# Editing a nanobody against a stress-response A/B barrel protein

The target is a stress-response A/B barrel domain-containing protein from Ignavibacteria; the sequence used may be just one domain of it.

Target sequence: MYKILLMIKETANEEILNSLRDNVLIHLEKALDRKILLGTIDGAKLNDDPYNRVCEIEFSSKYEMDKLLASPEGKSFNRNLTSYFQHISIFFIDYGE

Starting nanobody (VHH, 120 residues): QVKLQQSGGGLVQPGGSLRLSCAASESVSSLSLFGWYRQAPGNQRELVATILGRIMINYADSVKGRFTISRDNAKNTVYLQMNNLEPGDTAVYYCNLQEKDRSGDTDSYWGQGTQVTVSS

In silico complex, binder last:
């Protein structure tokens, strides 16, 4: 199992969040043919972290992620995501296979 | 304070090749974002290529298939291999590094720029 984890900073206002959905996440939704949920981190900021929202994208393997990112929609996701780098932290997580 | 030192560039004939280098003065995170940008006289600075970690690589449509971005994490260096150069590639090329600090804030650093001139 392999994941992309997007942590979204609390400084990302509603306009930025809508733009991220409309210009970045929509491309993954099209490529995966499923809705991608943007979670709100519930509860206290125990570590005073700057993030208040999270998005998780799961793949069965790194190979499946790489294949999706090479698709036309995956390339659009990749290209558009870089414009939001100041508002997000992105992690690539390998759960082992 | 990270400093970016660029090297490479120069004058080349159409169809020629050049390799640009950009070295960071300090170790950079494997999750940092390196980019190459260019600016021709009278134009806005435009994105050429980006590399996030070693996984997410993007190119402007105008350079796809001709340019290759890569990074050497041991040397804290990003490269731009430019093949089949055209007069329209003439510009000052800048490298950019965006790095997260421990608070998740983004610091942005720019190299000094290097001239690439494609003419006969």
């Amino acid at each position: 199992m392999y994941k992309i984890l997007l942590m979204i900073k609390e400084t990302a206002n509603e306009e930025i969040l809508n733009s991220l959905r409309d210009n970045v996440l929509i491309h993954l939704e099209k490529a995966l043919d499923r809705k991608i949920l943007l979670g709100t981190i519930d509860g206290a900021k125990l570590n005073d972290d700057p993030y208040n929202r999270v998005c998780e994208i799961e793949f069965s393997s790194k190979y499946e992620m790489d294949k999706l990112l090479a698709s036309p929609e995956g390339k659009s996701f990749n290209r558009n995501l870089t414009s939001y780098f100041q508002h997000i932290s992105i992690f690539f997580i390998d759960y082992g296979e | 304070q990270v400093k970016l030192q660029q090297s490479g560039g120069g004058l080349v004939q159409p169809g020629g090749s050049l390799r640009l280098s950009c070295a960071a003065s300090e170790s950079v995170s494997s999750l940092s974002l390196f980019g190459w940008y260019r600016q021709a006289p009278g134009n806005q600075r435009e994105l050429v290529a980006t590399i996030l970690g070693r996984i997410m690589i993007n190119y402007a449509d105008s350079v796809k298939g001709r340019f290759t971005i890569s990074r050497d994490n041991a040397k804290n260096t990003v490269y731009l291999q430019m093949n089949n150069l055209e007069p329209g590639d003439t510009a000052v090329y800048y490298c950019n590094l965006q790095e997260k600090d421990r608070s998740g804030d983004t610091d942005s650093y720019w190299g000094q720029g290097t001239q690439v001139t494609v003419s006969s």

The site spans helical target residues between Lys62 and Gln86, strand residues Ile4, Lys9 and Ile88 to Phe92, and loop residues Pro50 and Tyr51. Numbering is sequential along each chain and follows no antibody scheme.

All structures and effects on binding here are computed, judged from predicted interfaces rather than measured. Each mutant is made from the incumbent, the best design so far, and compared with it. The starting nanobody, which the model cannot place reliably, is the first incumbent.

Mutant 1. Met56Ile, in CDR2, gives a predicted gain. The nanobody now settles into a definite pose, with Ile56 against target Asn78 and Phe92. Isoleucine is branched and less flexible than methionine, so it may offer this partly hydrophobic spot a better-defined shape. The edit is carried forward.

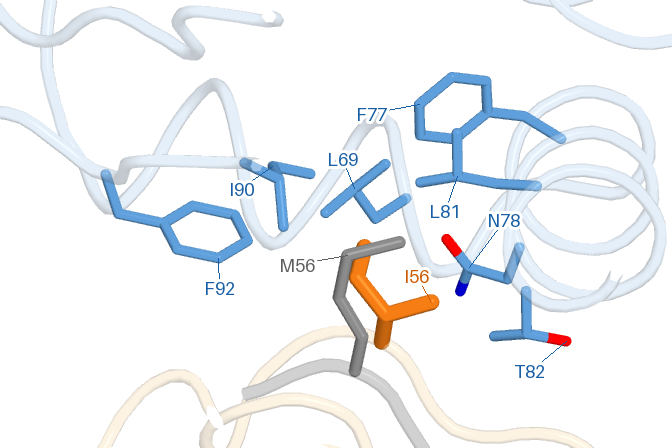
Met56Ile near target Asn78, Leu81 and Phe92, with the old side chain gray, the new one orange and target residues blue, as in all close-ups. Each close-up shows one of several predicted models, with close polar atoms joined by dashes; only those that persist from model to model count as bonds in the text.

Mutant 2. Lys100Thr, in CDR3, brings a large predicted loss. Lys100 lies along target Phe85 and hydrogen-bonds to the backbone of target Phe85 and Ile88. Threonine is probably too short to do either job, and the mutant has no dependable pose.

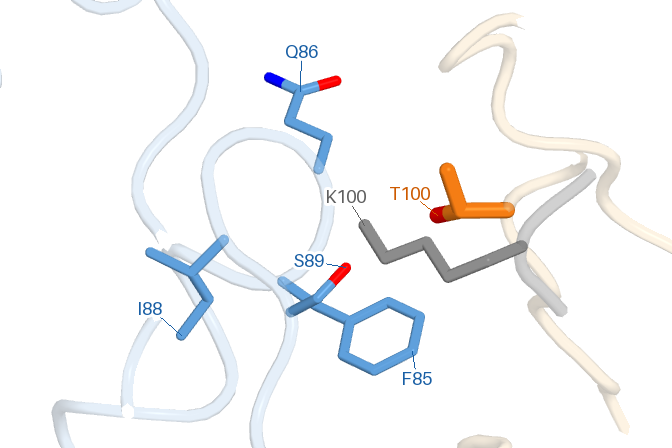
Lys100Thr, laid onto the earlier pose, with target Phe85, Gln86 and Ile88.

Mutant 3. With Leu33Lys in CDR1 and Asn58Asp in CDR2, the modelled interaction gets much weaker. In the incumbent, Leu33 rests on target Thr82 and Phe85, while Asn58 hydrogen-bonds to the backbone of target Asn78 and Arg79. The mutant's placement is uncertain. Lysine brings charge to a greasy contact and aspartate lacks asparagine's donor group, so either could be responsible.

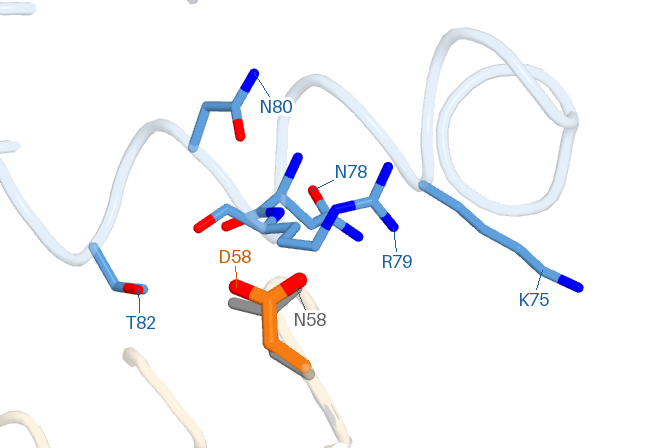
Asn58Asp, laid onto the earlier pose, with target Asn78, Arg79 and Thr82.

Mutant 4. Thr106Met, in CDR3, produces a large predicted loss. Thr106 sits against target Phe85 and Gln86, whereas the methionine version cannot be placed with confidence. The longer chain may not fit where compact threonine does.

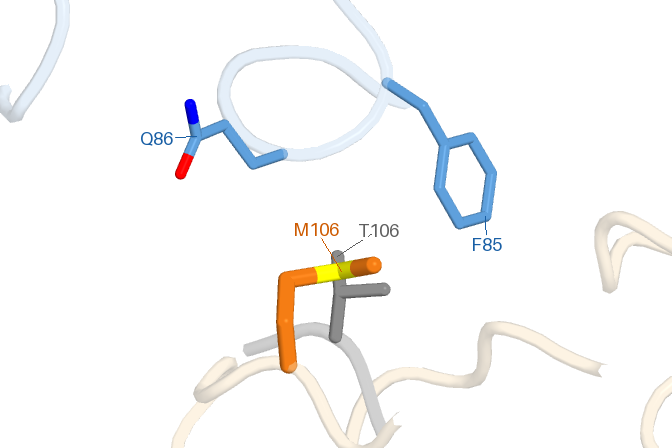
Thr106Met beside target Phe85 and Gln86.

Mutant 5. Asp105Asn, in CDR3, leaves predicted binding about the same. The salt bridge from Asp105 to target Lys9 becomes a hydrogen bond, suggesting that a neutral partner of similar shape is enough. The incumbent keeps its aspartate.

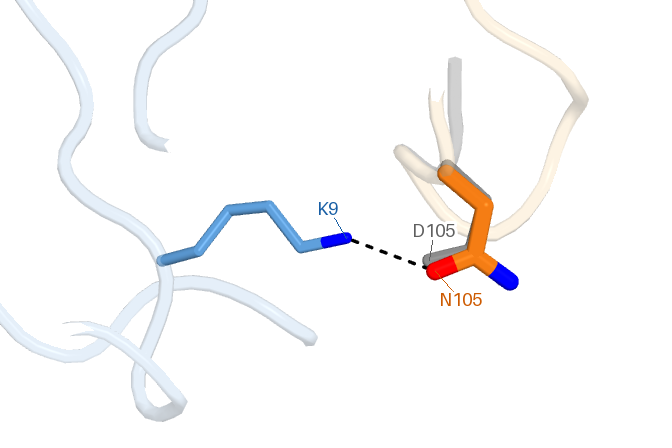
Asp105Asn beside target Lys9.

Mutant 6. Ile56Phe, in CDR2, makes the modelled interaction much weaker. Isoleucine's fit against target Asn78 and Phe92 gives way to an unreliable pose. Both side chains are hydrophobic, so the likely difficulty is the bulk and flat shape of the ring.

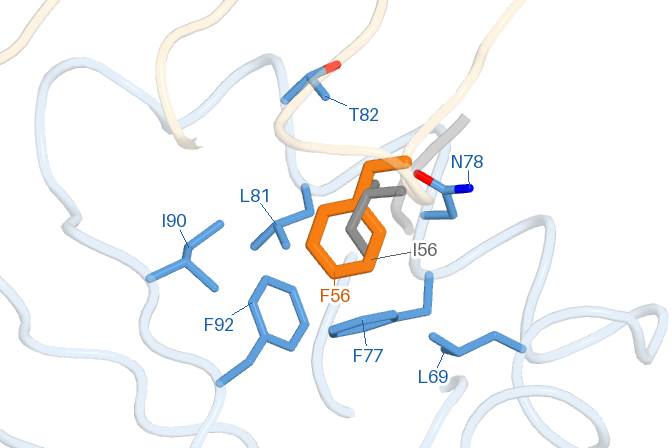
Ile56Phe among target Phe77, Asn78, Leu81 and Phe92.

Mutant 7. Arg54Asp, in CDR2, yields a predicted gain. Neither residue touches the target consistently, although binder Ile56 now also reaches target Leu81. Reversing the charge may alter the loop's position or its electrostatics, but the contacts offer no direct explanation. Asp54 joins the incumbent.

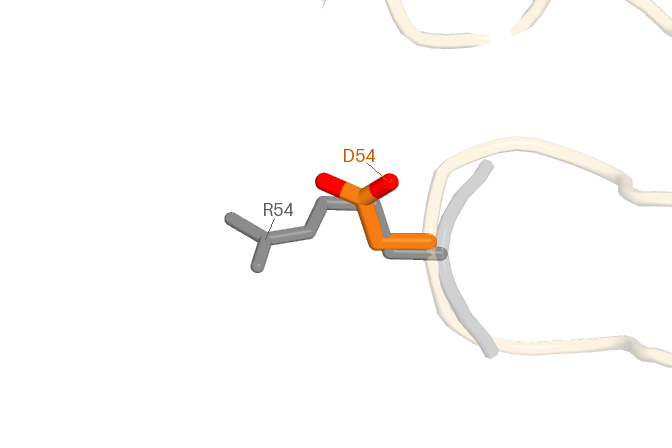
Arg54Asp, with no target residue near enough to draw.

Mutant 8. With Ser103Arg, in CDR3, the modelled interaction gets stronger. Serine only grazes target Lys9 and Pro50. Arginine lies against Pro50, forms a salt bridge with target Asp48 and hydrogen-bonds to that residue's backbone, while its own backbone bonds to Lys9. Its reach and positive charge appear to suit this acidic spot, and it is kept.

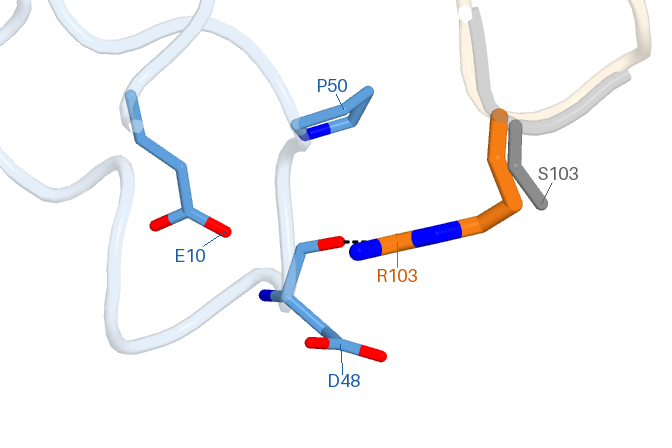
Ser103Arg with target Glu10, Asp48 and Pro50.

Mutant 9. Ile56Met, restoring the original CDR2 residue, is a predicted loss. Methionine still meets target Asn78 and Phe92 and adds Phe77. However, binder Ile55 leaves target Met65, and framework Lys64 comes close to the like-charged target Lys75. The longer side chain may nudge the nanobody into a poorer position.

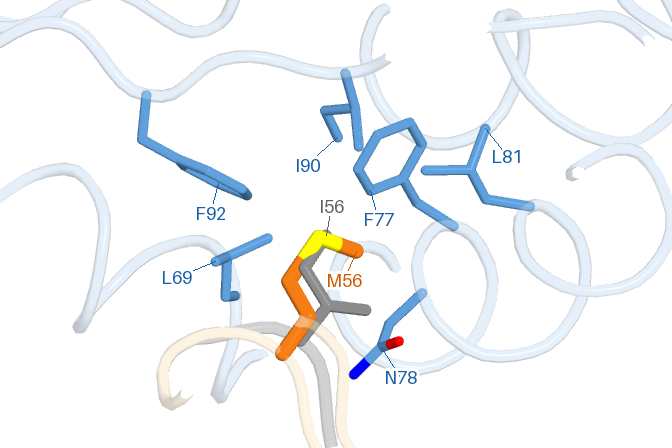
Ile56Met among target Phe77, Asn78, Leu81 and Phe92.

Mutant 10. Leu52Phe, in CDR2, weakens the modelled interaction. The ring retains leucine's contacts with target Phe85 and Ile90 and extends to Phe92. Binder Asn58 picks up contact with target Asn78, but binder Leu31 loses Phe92. The added bulk may displace a neighbor instead of filling empty space.

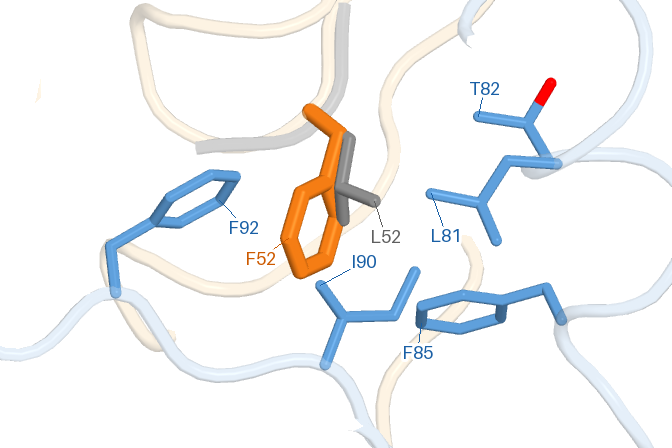
Leu52Phe with target Phe85, Ile90 and Phe92.

Mutant 11. Asp105Ser, in CDR3, causes a large predicted loss. The salt bridge to target Lys9 dwindles to a glancing touch, and binder Arg103 loses its hydrogen bonds to Lys9 and the target Asp48 backbone. Since neutral asparagine was tolerated, serine's problem is probably its shorter reach.

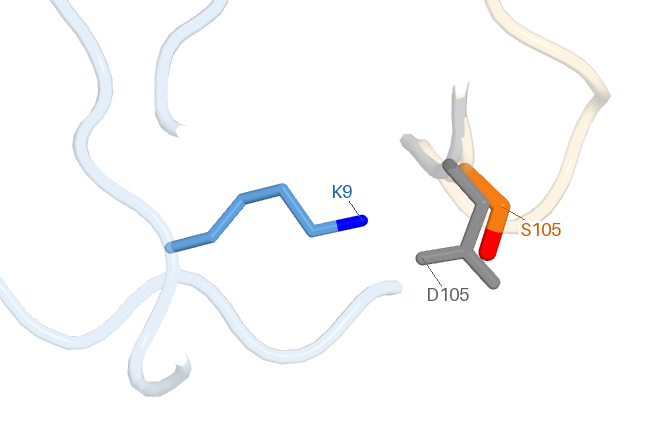
Asp105Ser beside target Lys9.

Mutant 12. After Gly104Leu, in CDR3, the modelled interaction is much weaker. Leucine preserves the bond from glycine's backbone to target Lys9 and adds contact with target Pro50 and Tyr51. Elsewhere, binder Leu31 loses target Phe92, Ile55 loses target Met65, and Arg103 loses its bond to Lys9. Making room for a side chain seems to disturb the wider interface.

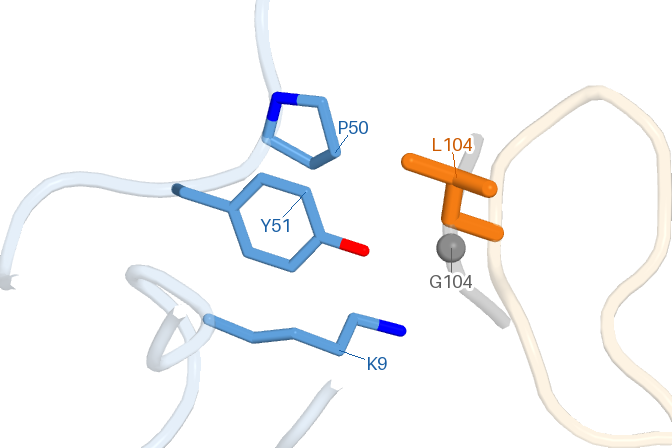
Gly104Leu with target Lys9, Pro50 and Tyr51.

Mutant 13. Gly104Ile, at the same CDR3 position, gives a large predicted loss. Where glycine's backbone bonds to target Lys9, isoleucine leaves no trustworthy pose. The loop may need glycine's small size or its freedom to adopt unusual backbone angles.

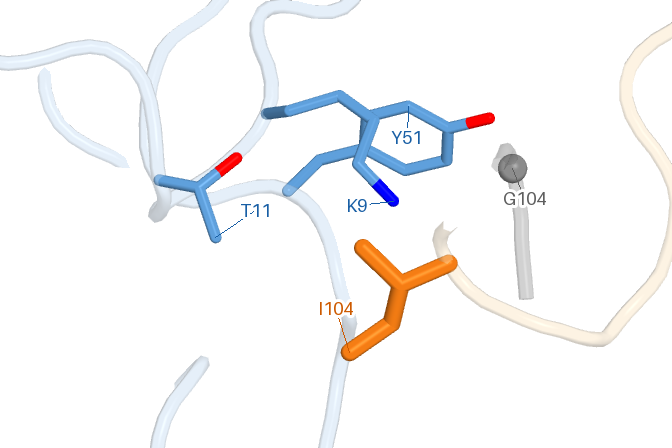
Gly104Ile, laid onto the earlier pose, with target Lys9, Thr11 and Tyr51.

Mutant 14. Leu31Ser, in CDR1, is a predicted gain. Leucine's contacts with target Phe91 and Phe92 are exchanged for a hydrogen bond to the backbone of target Ile90, and binder Asn58 engages target Asn78. An exposed strand backbone offers polar partners even among hydrophobic side chains, which may explain why a small hydroxyl group does well. Ser31 is carried forward.

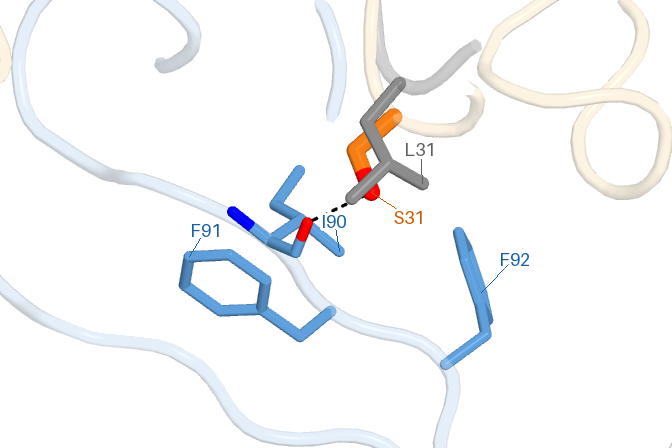
Leu31Ser with target Ile90, Phe91 and Phe92.

Mutant 15. Asn58Gln, in CDR2, makes the modelled interaction weaker. Glutamine holds on to target Arg79 and adds a hydrogen bond to target Thr82, but gives up Asn78. Binder Ile56 gains target Leu81, while Ser31 loses its bond to target Ile90. In this setting, the longer amide seems to shift the fit unfavorably.

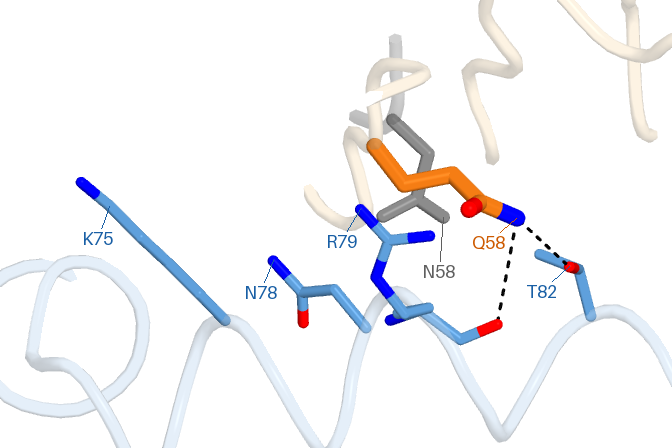
Asn58Gln with target Asn78, Arg79 and Thr82.

Mutant 16. Ile56Met, tried in CDR2 of the updated incumbent, brings a large predicted loss. Methionine adds target Phe77 and Leu81 to isoleucine's Asn78 and Phe92, and the backbone of binder Ile57 bonds to Asn78. Yet binder Ser31 and Asn58 lose their bonds to target Ile90 and Asn78, respectively, and Ile55 leaves target Met65. Broader local contact apparently comes at the neighbors' expense.

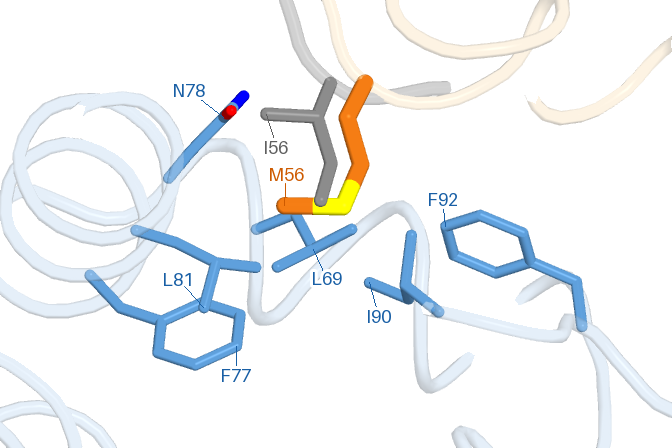
Ile56Met with target Phe77, Asn78, Leu81 and Phe92.

Mutant 17. With Leu33Tyr, in CDR1, the modelled interaction weakens sharply. Leucine touches target Phe85 in this incumbent, and tyrosine also reaches target Thr82. Meanwhile, binder Arg103 loses its hold on target Lys9 and Pro50, suggesting that the larger ring changes how CDR3 is seated.

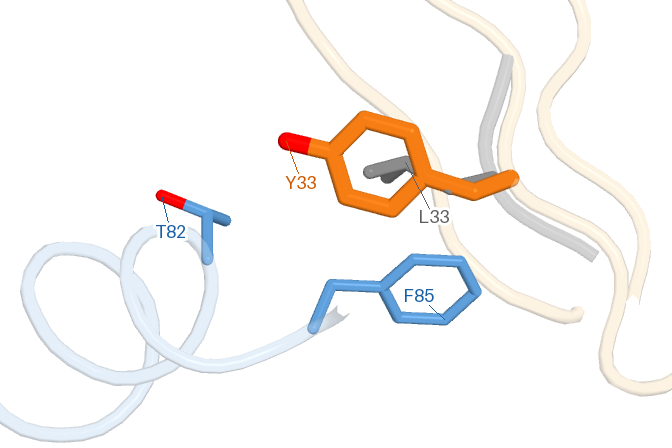
Leu33Tyr beside target Thr82 and Phe85.

Mutant 18. Ile55Ser and Asn58Gln, both in CDR2, together give a predicted gain. Position 55 trades hydrophobic contact with target Met65 and Phe92 for hydrogen bonds to target Lys62 and Asp66. Gln58 leans on target Arg79 without asparagine's bonds to the backbone of Asn78 and Arg79. Binder Asp54 now forms a salt bridge with Lys62 and the Ile57 backbone bonds to Asn78, though Arg103 loses its salt bridge to target Asp48. Asn58Gln alone was a predicted loss, which points to serine suiting this charged patch, but serine is untested alone and the two may cooperate. Both are kept.

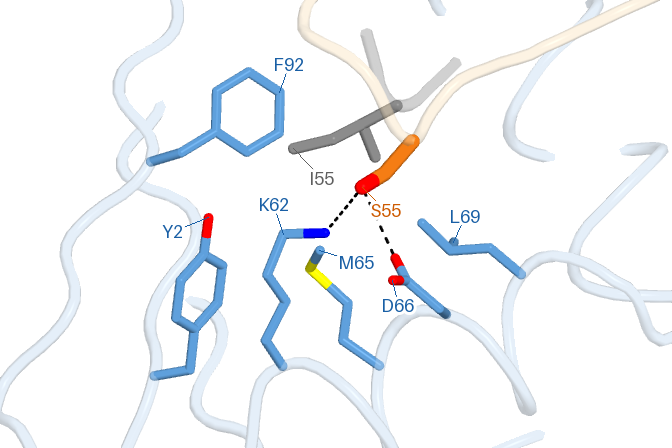
Ile55Ser with target Lys62, Met65, Asp66 and Phe92.

Mutant 19. Gly104Arg, in CDR3, results in a large predicted loss. The backbone bond to target Lys9 survives, arginine adds contact with target Pro50 and Tyr51, and binder Gln58 bonds to target Thr82. These contacts do not explain the outcome. Leucine and isoleucine fared similarly, so the cost probably lies in giving up glycine's size or flexibility.

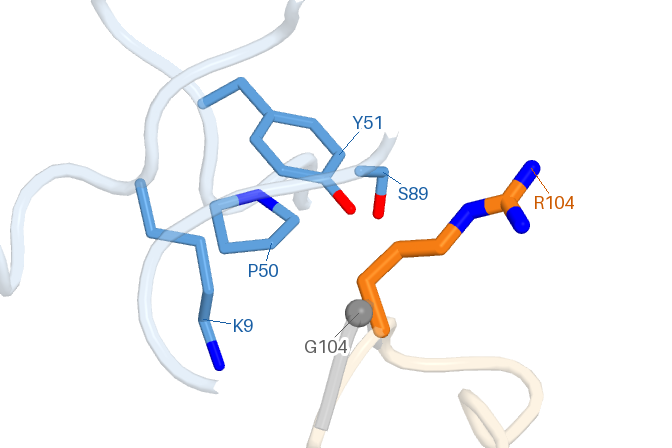
Gly104Arg with target Lys9, Pro50 and Tyr51.

The best design overall is mutant 18, carrying Leu31Ser, Arg54Asp, Ile55Ser, Met56Ile, Asn58Gln and Ser103Arg. Its interface is confidently modelled, and its predicted binding is far better than that of the start.

Final sequence: QVKLQQSGGGLVQPGGSLRLSCAASESVSSSSLFGWYRQAPGNQRELVATILGDSIIQYADSVKGRFTISRDNAKNTVYLQMNNLEPGDTAVYYCNLQEKDRRGDTDSYWGQGTQVTVSS

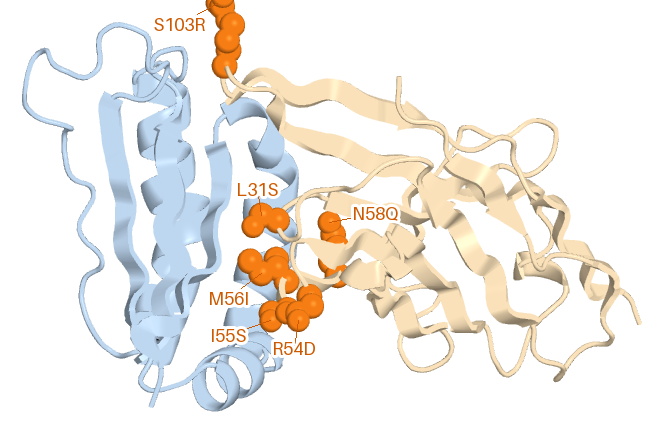
The final complex, with the target pale blue, the binder pale orange and side chains that differ from the start as orange spheres.

For this target, the predictions favor medium-sized aliphatic side chains on the hydrophobic patch: binder Leu33 against target Thr82 and Phe85, Leu52 against target Phe85 and Ile90, and Ile56 against target Asn78 and Phe92.

Around that patch, they favor polar groups with the appropriate reach. Binder Ser31 and the long Lys100 bond to the target backbone, while compact Thr106 rests on target Phe85. Target Lys9 is best served by glycine at binder position 104 and aspartate or asparagine at 105. Binder Asp54 and Ser55 meet the charged patch of target Lys62 and Asp66, with Gln58 favored only in Ser55's company. Arg103 was a predicted gain when introduced, though it has no steady contact in the final model.

The predictions argue against aromatic rings at binder positions 33, 52 and 56, methionine at 56 or 106, shorter side chains at 100 or 105, and bulk at 104. Larger residues often touch more of this target while the modelled interaction gets weaker, so judge each edit by what the rest of the interface keeps.